# Single-Domain Antibody Variants Against a Bacterial Discoidin Domain-Containing Protein

The binder covers a patch of the target built from neighboring strands and loops. Small and hydrophobic residues (Val43, Val44, Ala47, Ala80, Val81, Met109) lie among charged ones: Lys12, Arg45 and Lys75 are basic, Glu50 and Glu79 acidic. Ser46, Ser49 and Gly78 complete the surface. The target is a discoidin domain-containing protein from Pseudomonadota, and the sequence shown may be only one of its domains.

Target sequence: MIIDGDLMFSDKQDVSATGYSSNTVEIHPNLSPAGLDMAVQIVVRSASSEAATLTVELETSSDNTAWAKVAGVAKPSGEAVFSLSLNNVAGLRKYLRLRYVVSGAFNIMSMLVAGSGFSSAARVGNLPARGQE

The binder is a nanobody, a single antibody domain that reaches its target mainly through three loops, CDR1 to CDR3. Its residues are numbered sequentially along the chain shown, not by an antibody scheme.

Starting binder sequence: QVQLVESGGGLVQAGGSLRLSCTASGRTSSIKVMAWFRQAPGKERDRVSAILFSIGYTWYHDSVKGRFTISRDNAKNTVYLQMNSLKPEDTAVYYCAASRSNDFSFESRYDYWGQGTQVTVSS

The predicted pose of the binder on its target:
Amino acid sequence: MIIDGDLMFSDKQDVSATGYSSNTVEIHPNLSPAGLDMAVQIVVRSASSEAATLTVELETSSDNTAWAKVAGVAKPSGEAVFSLSLNNVAGLRKYLRLRYVVSGAFNIMSMLVAGSGFSSAARVGNLPARGQE
Amino acid sequence: QVQLVESGGGLVQAGGSLRLSCTASGRTSSIKVMAWFRQAPGKERDRVSAILFSIGYTWYHDSVKGRFTISRDNAKNTVYLQMNSLKPEDTAVYYCAASRSNDFSFESRYDYWGQGTQVTVSS
Repeated sequence: MIIDGDLMFSDKQDVSATGYSSNTVEIHPNLSPAGLDMAVQIVVRSASSEAATLTVELETSSDNTAWAKVAGVAKPSGEAVFSLSLNNVAGLRKYLRLRYVVSGAFNIMSMLVAGSGFSSAARVGNLPARGQE
Repeated sequence: QVQLVESGGGLVQAGGSLRLSCTASGRTSSIKVMAWFRQAPGKERDRVSAILFSIGYTWYHDSVKGRFTISRDNAKNTVYLQMNSLKPEDTAVYYCAASRSNDFSFESRYDYWGQGTQVTVSS
């Protein structure tokens, strides 16, 4: 899996209370989810206990000051890797951020990814997926 | 019913390298994660590295980042731990473990365990 730093909401962020991703992600205004599978990929690198809970909410903004929630997903039990699909999310604007609603503490890596419609540099300019930390 | 067999442990001088192998056999199609743990004498067992099969995500404990590399040979049902720049504090019994779930964070999520292989790093 290839990680573009401009698409990372959180890079190994410690989340011990409900709050926001350390980064915002800027999307191009003419990007369309129609025909392009986009998602927020979340990797939970550690959690304080098996009973800890995490819900990830996607927020969007035109001006990076007024934010609206447009989607969310609860971390499934027994899954350290999960995603929030953007394919049917209406009203996406220029800026995105995540809100982490937690019980317990987490270390999180999260990023905006293109789905299976993109490939390595041999196709639309994406690089092959690679393992990373 | 999955069996895990580790190999590649031994004695090595500080600064040296070893490669551990873990070969899975039996009903391996259900495995989603493989990981390496280690336990030094008198210490709790710690997770060293993990690989999630679904997306190829690799995880490393901070104490081994940049020195150890986990990799997978799917054709041989084998994962490897390449250990470079070894230090005496890396001395431990190393265990291979496998999970049927993608939750790699907790030792309790690992369904199958190898018998362990000793790694000793001399100064």

The starting design had no dependable predicted placement on the target. Structures and binding effects alike were computed by a prediction model; they are plausible estimates, not measurements. Each variant below was compared with the working design, the best one found up to that point.

Variant 1. On the present reading, the replacement Asn102 to Thr, in CDR3, was a large predicted gain for binding. No contacts could be assigned to Asn102, because the starting design was not reliably placed. In the new model, Thr102 hydrogen-bonded to the target's Glu79 through both backbone and side chain. Its side chain also bonded to the backbone of Ala80 and Val81 and packed against Val81. Threonine's pairing of a hydroxyl with a methyl group probably suits this partly polar, partly hydrophobic edge. Thr102 was carried forward.

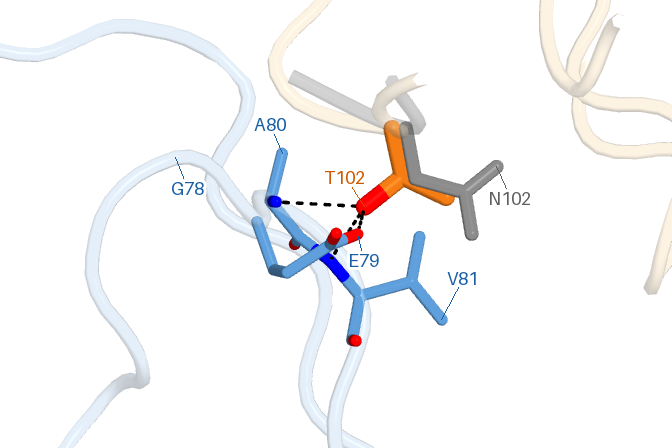
Close-up of Asn102 to Thr, with the old side chain in gray, the new one in orange and the target's Gly78, Glu79, Ala80 and Val81 in blue. Each close-up shows one of several predicted models, with close polar atoms joined by dashes; the text follows the consensus of the predictions, so the two can differ.

Variant 2. Tyr57 to Arg in CDR2, together with Arg109 to Asn in CDR3, made predicted binding much weaker. In the working design, the binder's Tyr57 packed against the target's Val43, Arg45, Met109 and Gly131, and hydrogen-bonded to Arg45 and Glu133. The binder's Arg109 formed a salt bridge with Glu50. With both replacements, the model no longer settled on a reliable placement. A likely reason is that the pair gave up an aromatic ring and a charge partner for Glu50, while bringing new positive charge toward Arg45. The two effects cannot be separated, and the working design was kept.

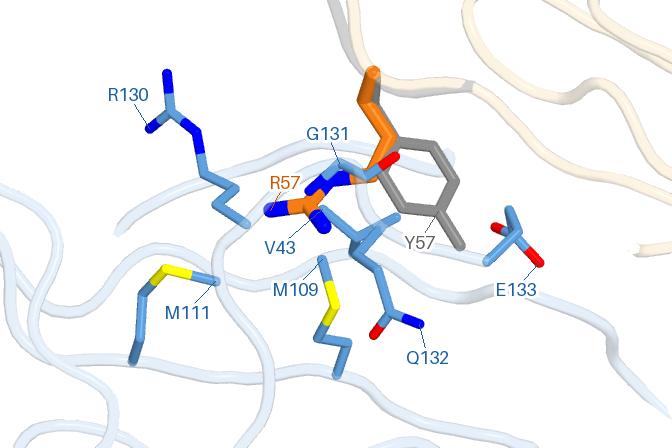
Close-up of Tyr57 to Arg, with the variant laid onto the earlier design's pose and target residues including Val43, Met109, Gly131 and Glu133 drawn.

Variant 3. Asp103 to Asn combined with Arg109 to Lys, both in CDR3, was by prediction a heavy loss for binding. Asp103 had shared a backbone-to-backbone hydrogen bond with the target's Gly78 and packed against Gly78 and Glu79, while Arg109 had paired with Glu50. Neither set of contacts could be assigned afterward, since the predicted placement was no longer dependable. Lysine keeps the positive charge of arginine, whereas asparagine drops the negative charge of aspartate, so the change at 103 may have mattered more. This pair alone could not settle that, and the working design stayed as it was.

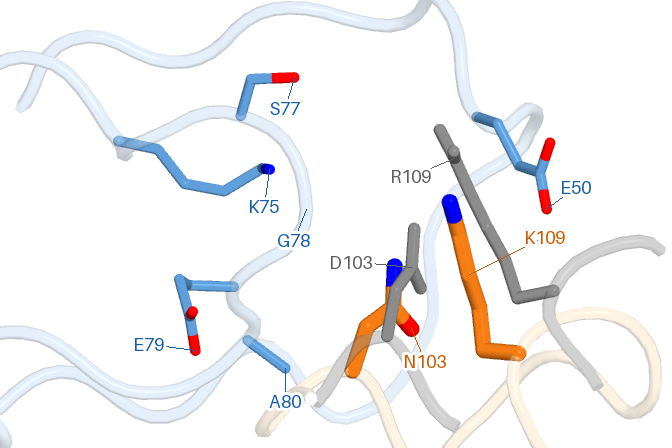
Close-up of Asp103 to Asn and Arg109 to Lys, with target residues including Glu50, Lys75, Gly78 and Glu79 drawn.

Variant 4. Looking at Asp103 to Asn on its own, the predicted binding verdict was strongly unfavorable. The starting contacts were those just described, at Gly78 and Glu79, and again no reliable placement survived. This replacement was therefore enough by itself to upset the model, while the effect of lysine at 109 remained unknown. Asparagine is close to aspartate in size and could in principle make similar backbone and packing contacts, so the listed contacts do not explain the loss. The missing negative charge is the plainest candidate. Asp103 was retained.

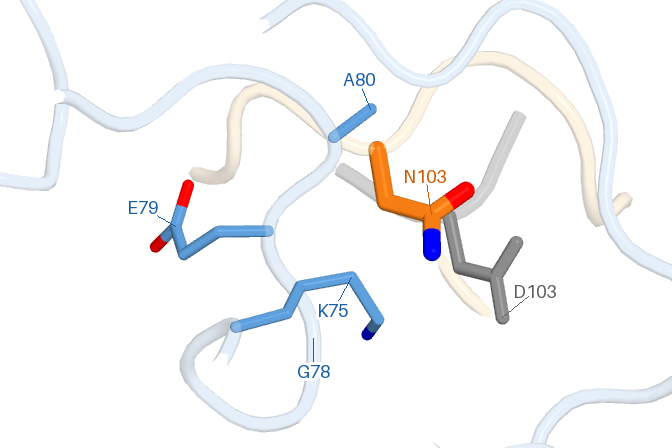
Close-up of Asp103 to Asn, with the target's Lys75, Gly78, Glu79 and Ala80 drawn.

Variant 5. Here Asp103 to Glu was examined, and predicted binding to the target was clearly enhanced by it. The backbone hydrogen bond between Asp103 and the target's Gly78 was no longer present, but packing against Gly78 and Glu79 remained. Glu103 also formed a salt bridge with Lys75. The longer acidic side chain probably helped by reaching this basic residue while keeping the negative charge. Glu103 joined Thr102 in the working design.

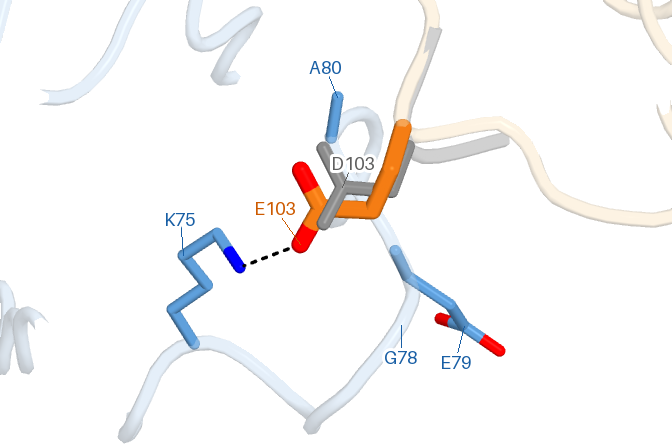
Close-up of Asp103 to Glu, with the target's Lys75, Gly78, Glu79 and Ala80 drawn.

Variant 6. The mutant carrying Phe104 to Tyr and Phe106 to Tyr, both in CDR3, was expected to bind the target far less avidly than the working design. Phe104 had packed against the target's Arg45 and Ala80, and Phe106 against Ala47, Ser49 and Glu50. With both tyrosines, no trustworthy placement was obtained. Tyrosine retains the aromatic ring but adds a polar hydroxyl, which may have been poorly accommodated at one or both sites. Because the replacements were made together, neither can be singled out. Both phenylalanines were kept.

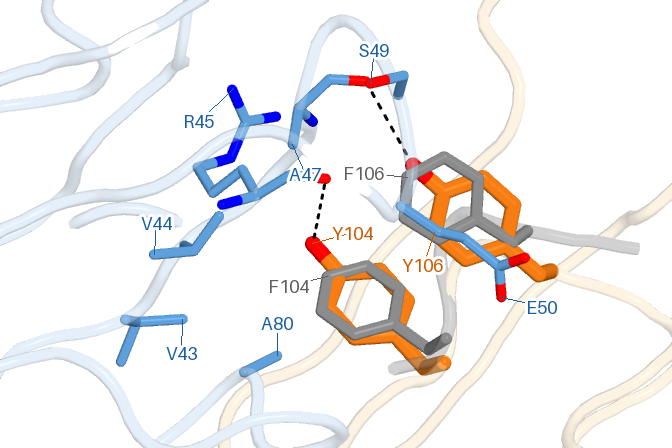
Close-up of Phe104 to Tyr and Phe106 to Tyr, with target residues including Arg45, Ala47, Ser49, Glu50 and Ala80 drawn.

Variant 7. Phe106 to Asp was, on the same reading, a large predicted loss for binding. The phenylalanine had packed against the target's Ala47, Ser49 and Glu50; with aspartate there, the model gave no reliable placement. Aspartate is smaller and negatively charged, so it probably gave up the aromatic packing and set like charge near Glu50. The working design kept Phe106.

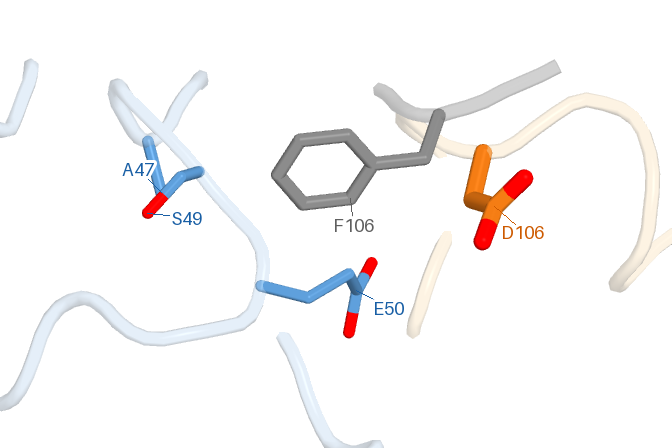
Close-up of Phe106 to Asp, with the target's Ala47, Ser49 and Glu50 drawn.

Variant 8. Ser101 to Tyr, in CDR3, made predicted binding weaker. The serine side chain had hydrogen-bonded to the backbone of the target's Gly78. Tyr101 packed against Gly78 instead, and the neighboring Thr102 gained a backbone-to-backbone hydrogen bond with the same glycine. Those additions apparently did not make up for the change. A bulky ring was probably a poorer match here than a small polar side chain. Ser101 stayed.

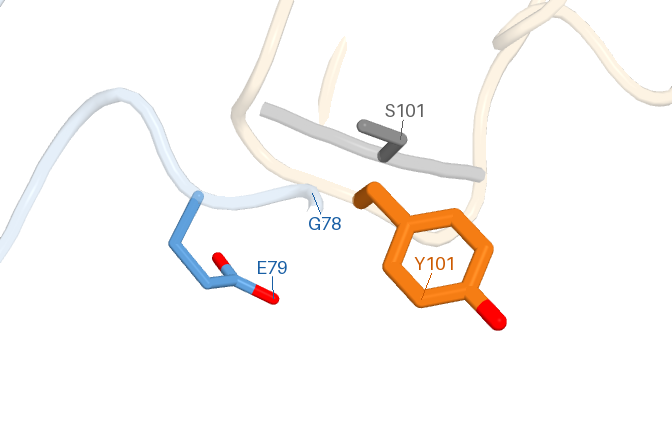
Close-up of Ser101 to Tyr, with the target's Gly78 and Glu79 drawn.

Variant 9. Phe106 to Trp was, by prediction, a severe loss for binding. Trp106 still packed against the target's Ala47, Ser49 and Glu50, just as Phe106 had. Elsewhere, Glu103 lost its packing against Glu79. The binder's Lys65 also no longer sat close to the target's Lys12, a change that should, if anything, relieve repulsion. These contacts do not account for so large a drop, although the greater bulk of tryptophan may have fitted less well. The working design was unchanged.

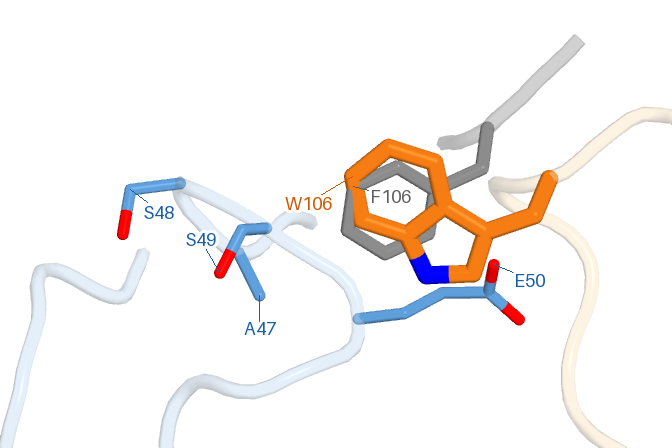
Close-up of Phe106 to Trp, with the target's Ala47, Ser48, Ser49 and Glu50 drawn.

Variant 10. Looking at Ile55 to Gln, in CDR2, the predicted binding verdict was unfavorable. Ile55 had packed against the target's Val81 and Val124. Gln55 kept only the contact with Val81, and Glu103 lost its packing against Glu79. The polar glutamine side chain is probably less suited than isoleucine to a site lined by valines. Ile55 was retained.

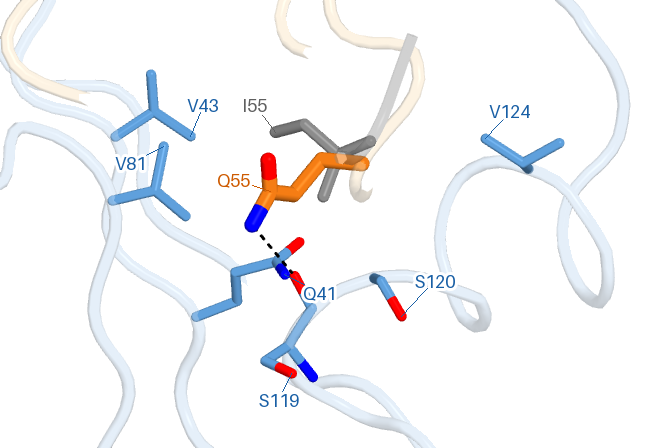
Close-up of Ile55 to Gln, with target residues including Val43, Val81 and Val124 drawn.

Variant 11. Here Trp59 to Asp in CDR2 and Ser105 to Tyr in CDR3 were examined together, and predicted binding was greatly enhanced by the pair. Trp59 had made only marginal contact with the target's Arg45, whereas Asp59 formed a salt bridge with it. Ser105 had packed against Ser46 alone; Tyr105 packed against Val44, Arg45, Ser46, Ala47 and Ala80. The binder also shifted on the target, and Phe104 lost its contact with Ala80. Opposite charge at 59 and a broader aromatic surface at 105 are both reasonable explanations, but their shares are unresolved. Both replacements entered the working design.

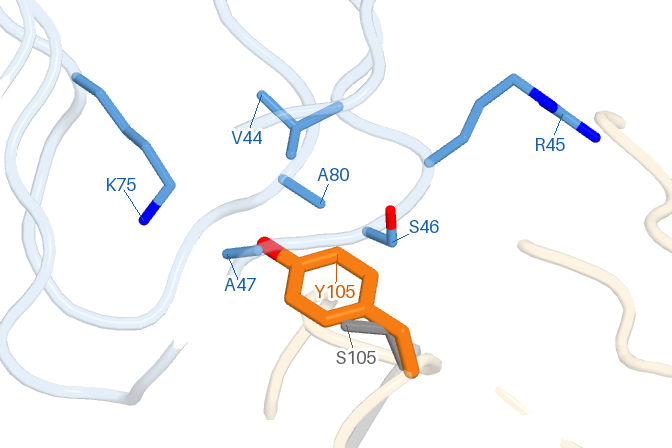
Close-up of Ser105 to Tyr, with target residues including Val44, Arg45, Ser46, Ala47 and Ala80 drawn.

Variant 12. The Thr102 to Ala mutant was expected to bind the target less avidly than the working design. Thr102 had shared a backbone-to-backbone hydrogen bond with the target's Gly78, and its side chain had bonded to Glu79 and to the backbone of Ala80. Ala102 only packed against Glu79. Ser101, Glu103 and Tyr105 lost contacts with Gly78, Glu79 and Ala80 respectively, while Leu52 gained packing against Val81 and Phe104 against Ala80. Alanine has no hydroxyl, which probably explains part of the decline. Thr102 was kept.

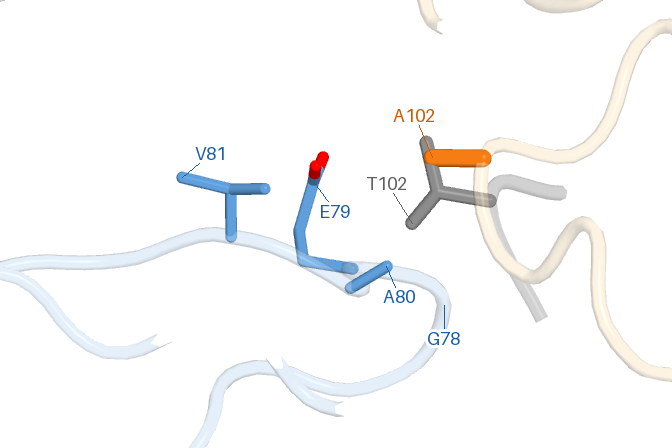
Close-up of Thr102 to Ala, with the target's Gly78, Glu79, Ala80 and Val81 drawn.

Variant 13. Tyr105 to Phe was, on this reading, a predicted non-event for binding. Both side chains packed against the target's Val44, Arg45, Ser46, Ala47 and Ala80. The two differ only by a hydroxyl, and that group had no recorded hydrogen bond to the target, so the aromatic ring probably does most of the work. With no clear advantage either way, the working design kept Tyr105.

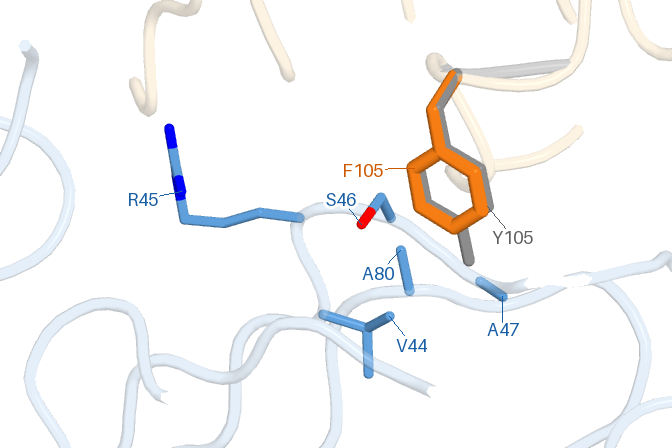
Close-up of Tyr105 to Phe, with the old binder laid onto the new pose and the target's Val44, Arg45, Ser46, Ala47 and Ala80 drawn.

Variant 14. Tyr105 to Leu made predicted binding much weaker. Leu105 packed only against the target's Arg45 and Ser46, and the binder shifted. The salt bridge between Asp59 and Arg45 disappeared, as did Glu103's packing against Glu79 and Phe106's against Ala47. Thr102 gained hydrogen bonds to Glu79 and Val81 and packing against Val81, but these did not offset the decline. Leucine is hydrophobic yet lacks the broad, flat ring, which is probably why it covered less of this surface. Tyr105 stayed.

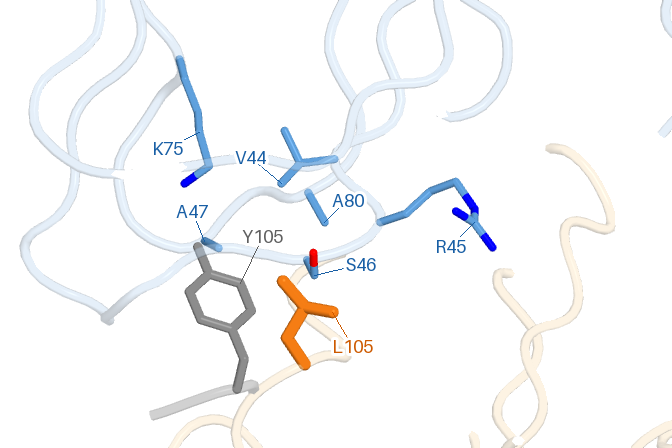
Close-up of Tyr105 to Leu, with target residues including Val44, Arg45, Ser46, Ala47 and Ala80 drawn.

Variant 15. Phe106 to Leu was, by prediction, a loss for binding. Phe106 had packed against the target's Ala47, Ser49 and Glu50, while Leu106 touched only Glu50, and the binder moved on the surface. The smaller, non-aromatic side chain probably filled the site less well. Phe106 was retained.

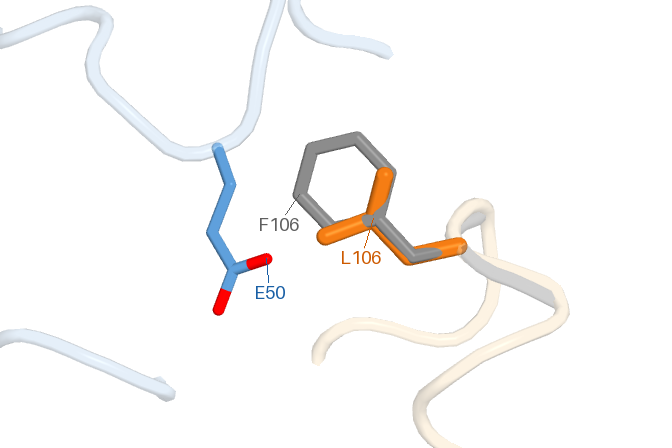
Close-up of Phe106 to Leu, with the old binder laid onto the new pose and the target's Glu50 drawn.

The best design overall was therefore the one reached at variant 11, carrying Asp59, Thr102, Glu103 and Tyr105. It was predicted to bind far better than the starting design, with a confidently modeled interface.

Final binder sequence: QVQLVESGGGLVQAGGSLRLSCTASGRTSSIKVMAWFRQAPGKERDRVSAILFSIGYTDYHDSVKGRFTISRDNAKNTVYLQMNSLKPEDTAVYYCAASRSTEFYFESRYDYWGQGTQVTVSS

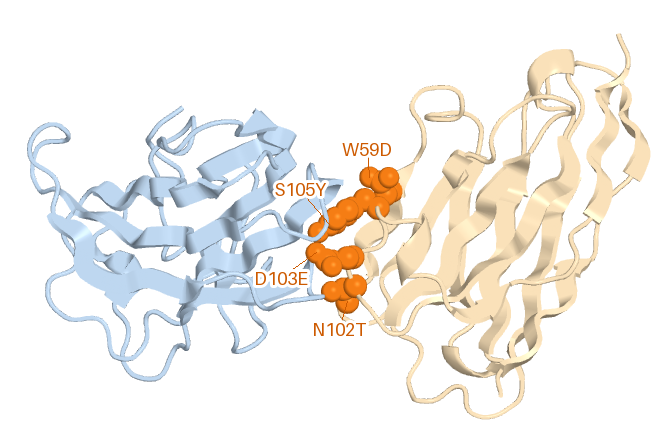
The whole final complex, with the target in pale blue, the binder in pale orange and the side chains that differ from the start shown as orange spheres.

What this target wants from a binder, as far as the predictions go, is a CDR3 that combines aromatic packing with well-placed polar and charged groups, supported by CDR2. Position 106 favors phenylalanine: aspartate, tryptophan and leucine all fared worse, and tyrosine failed alongside a second replacement. Position 105 favors an aromatic ring, with tyrosine and phenylalanine equivalent and leucine much poorer.

Along the target's Gly78 to Val81 edge, the predictions favor small hydroxyl-bearing side chains, serine at 101 and threonine at 102. Position 103 favors an acid, and glutamate, which pairs with Lys75, over aspartate; asparagine should be avoided. In CDR2, isoleucine at 55 suits the valines better than glutamine does.

Other preferences are less certain. Aspartate at 59 pairs sensibly with Arg45, but was introduced only together with Tyr105. Tyr57 and Arg109 make convincing modeled contacts, with Arg45 and Glu50 among others, yet were replaced only in combinations. Lys32, which pairs with Glu79, and Ser108, which hydrogen-bonds to Glu50, were never varied. Lys65 lies near the target's Lys12, a like-charge contact that also remains untested. Overall, the predictions favor keeping the aromatic packing intact, matching each charge on the target with its opposite, and avoiding replacements that remove either.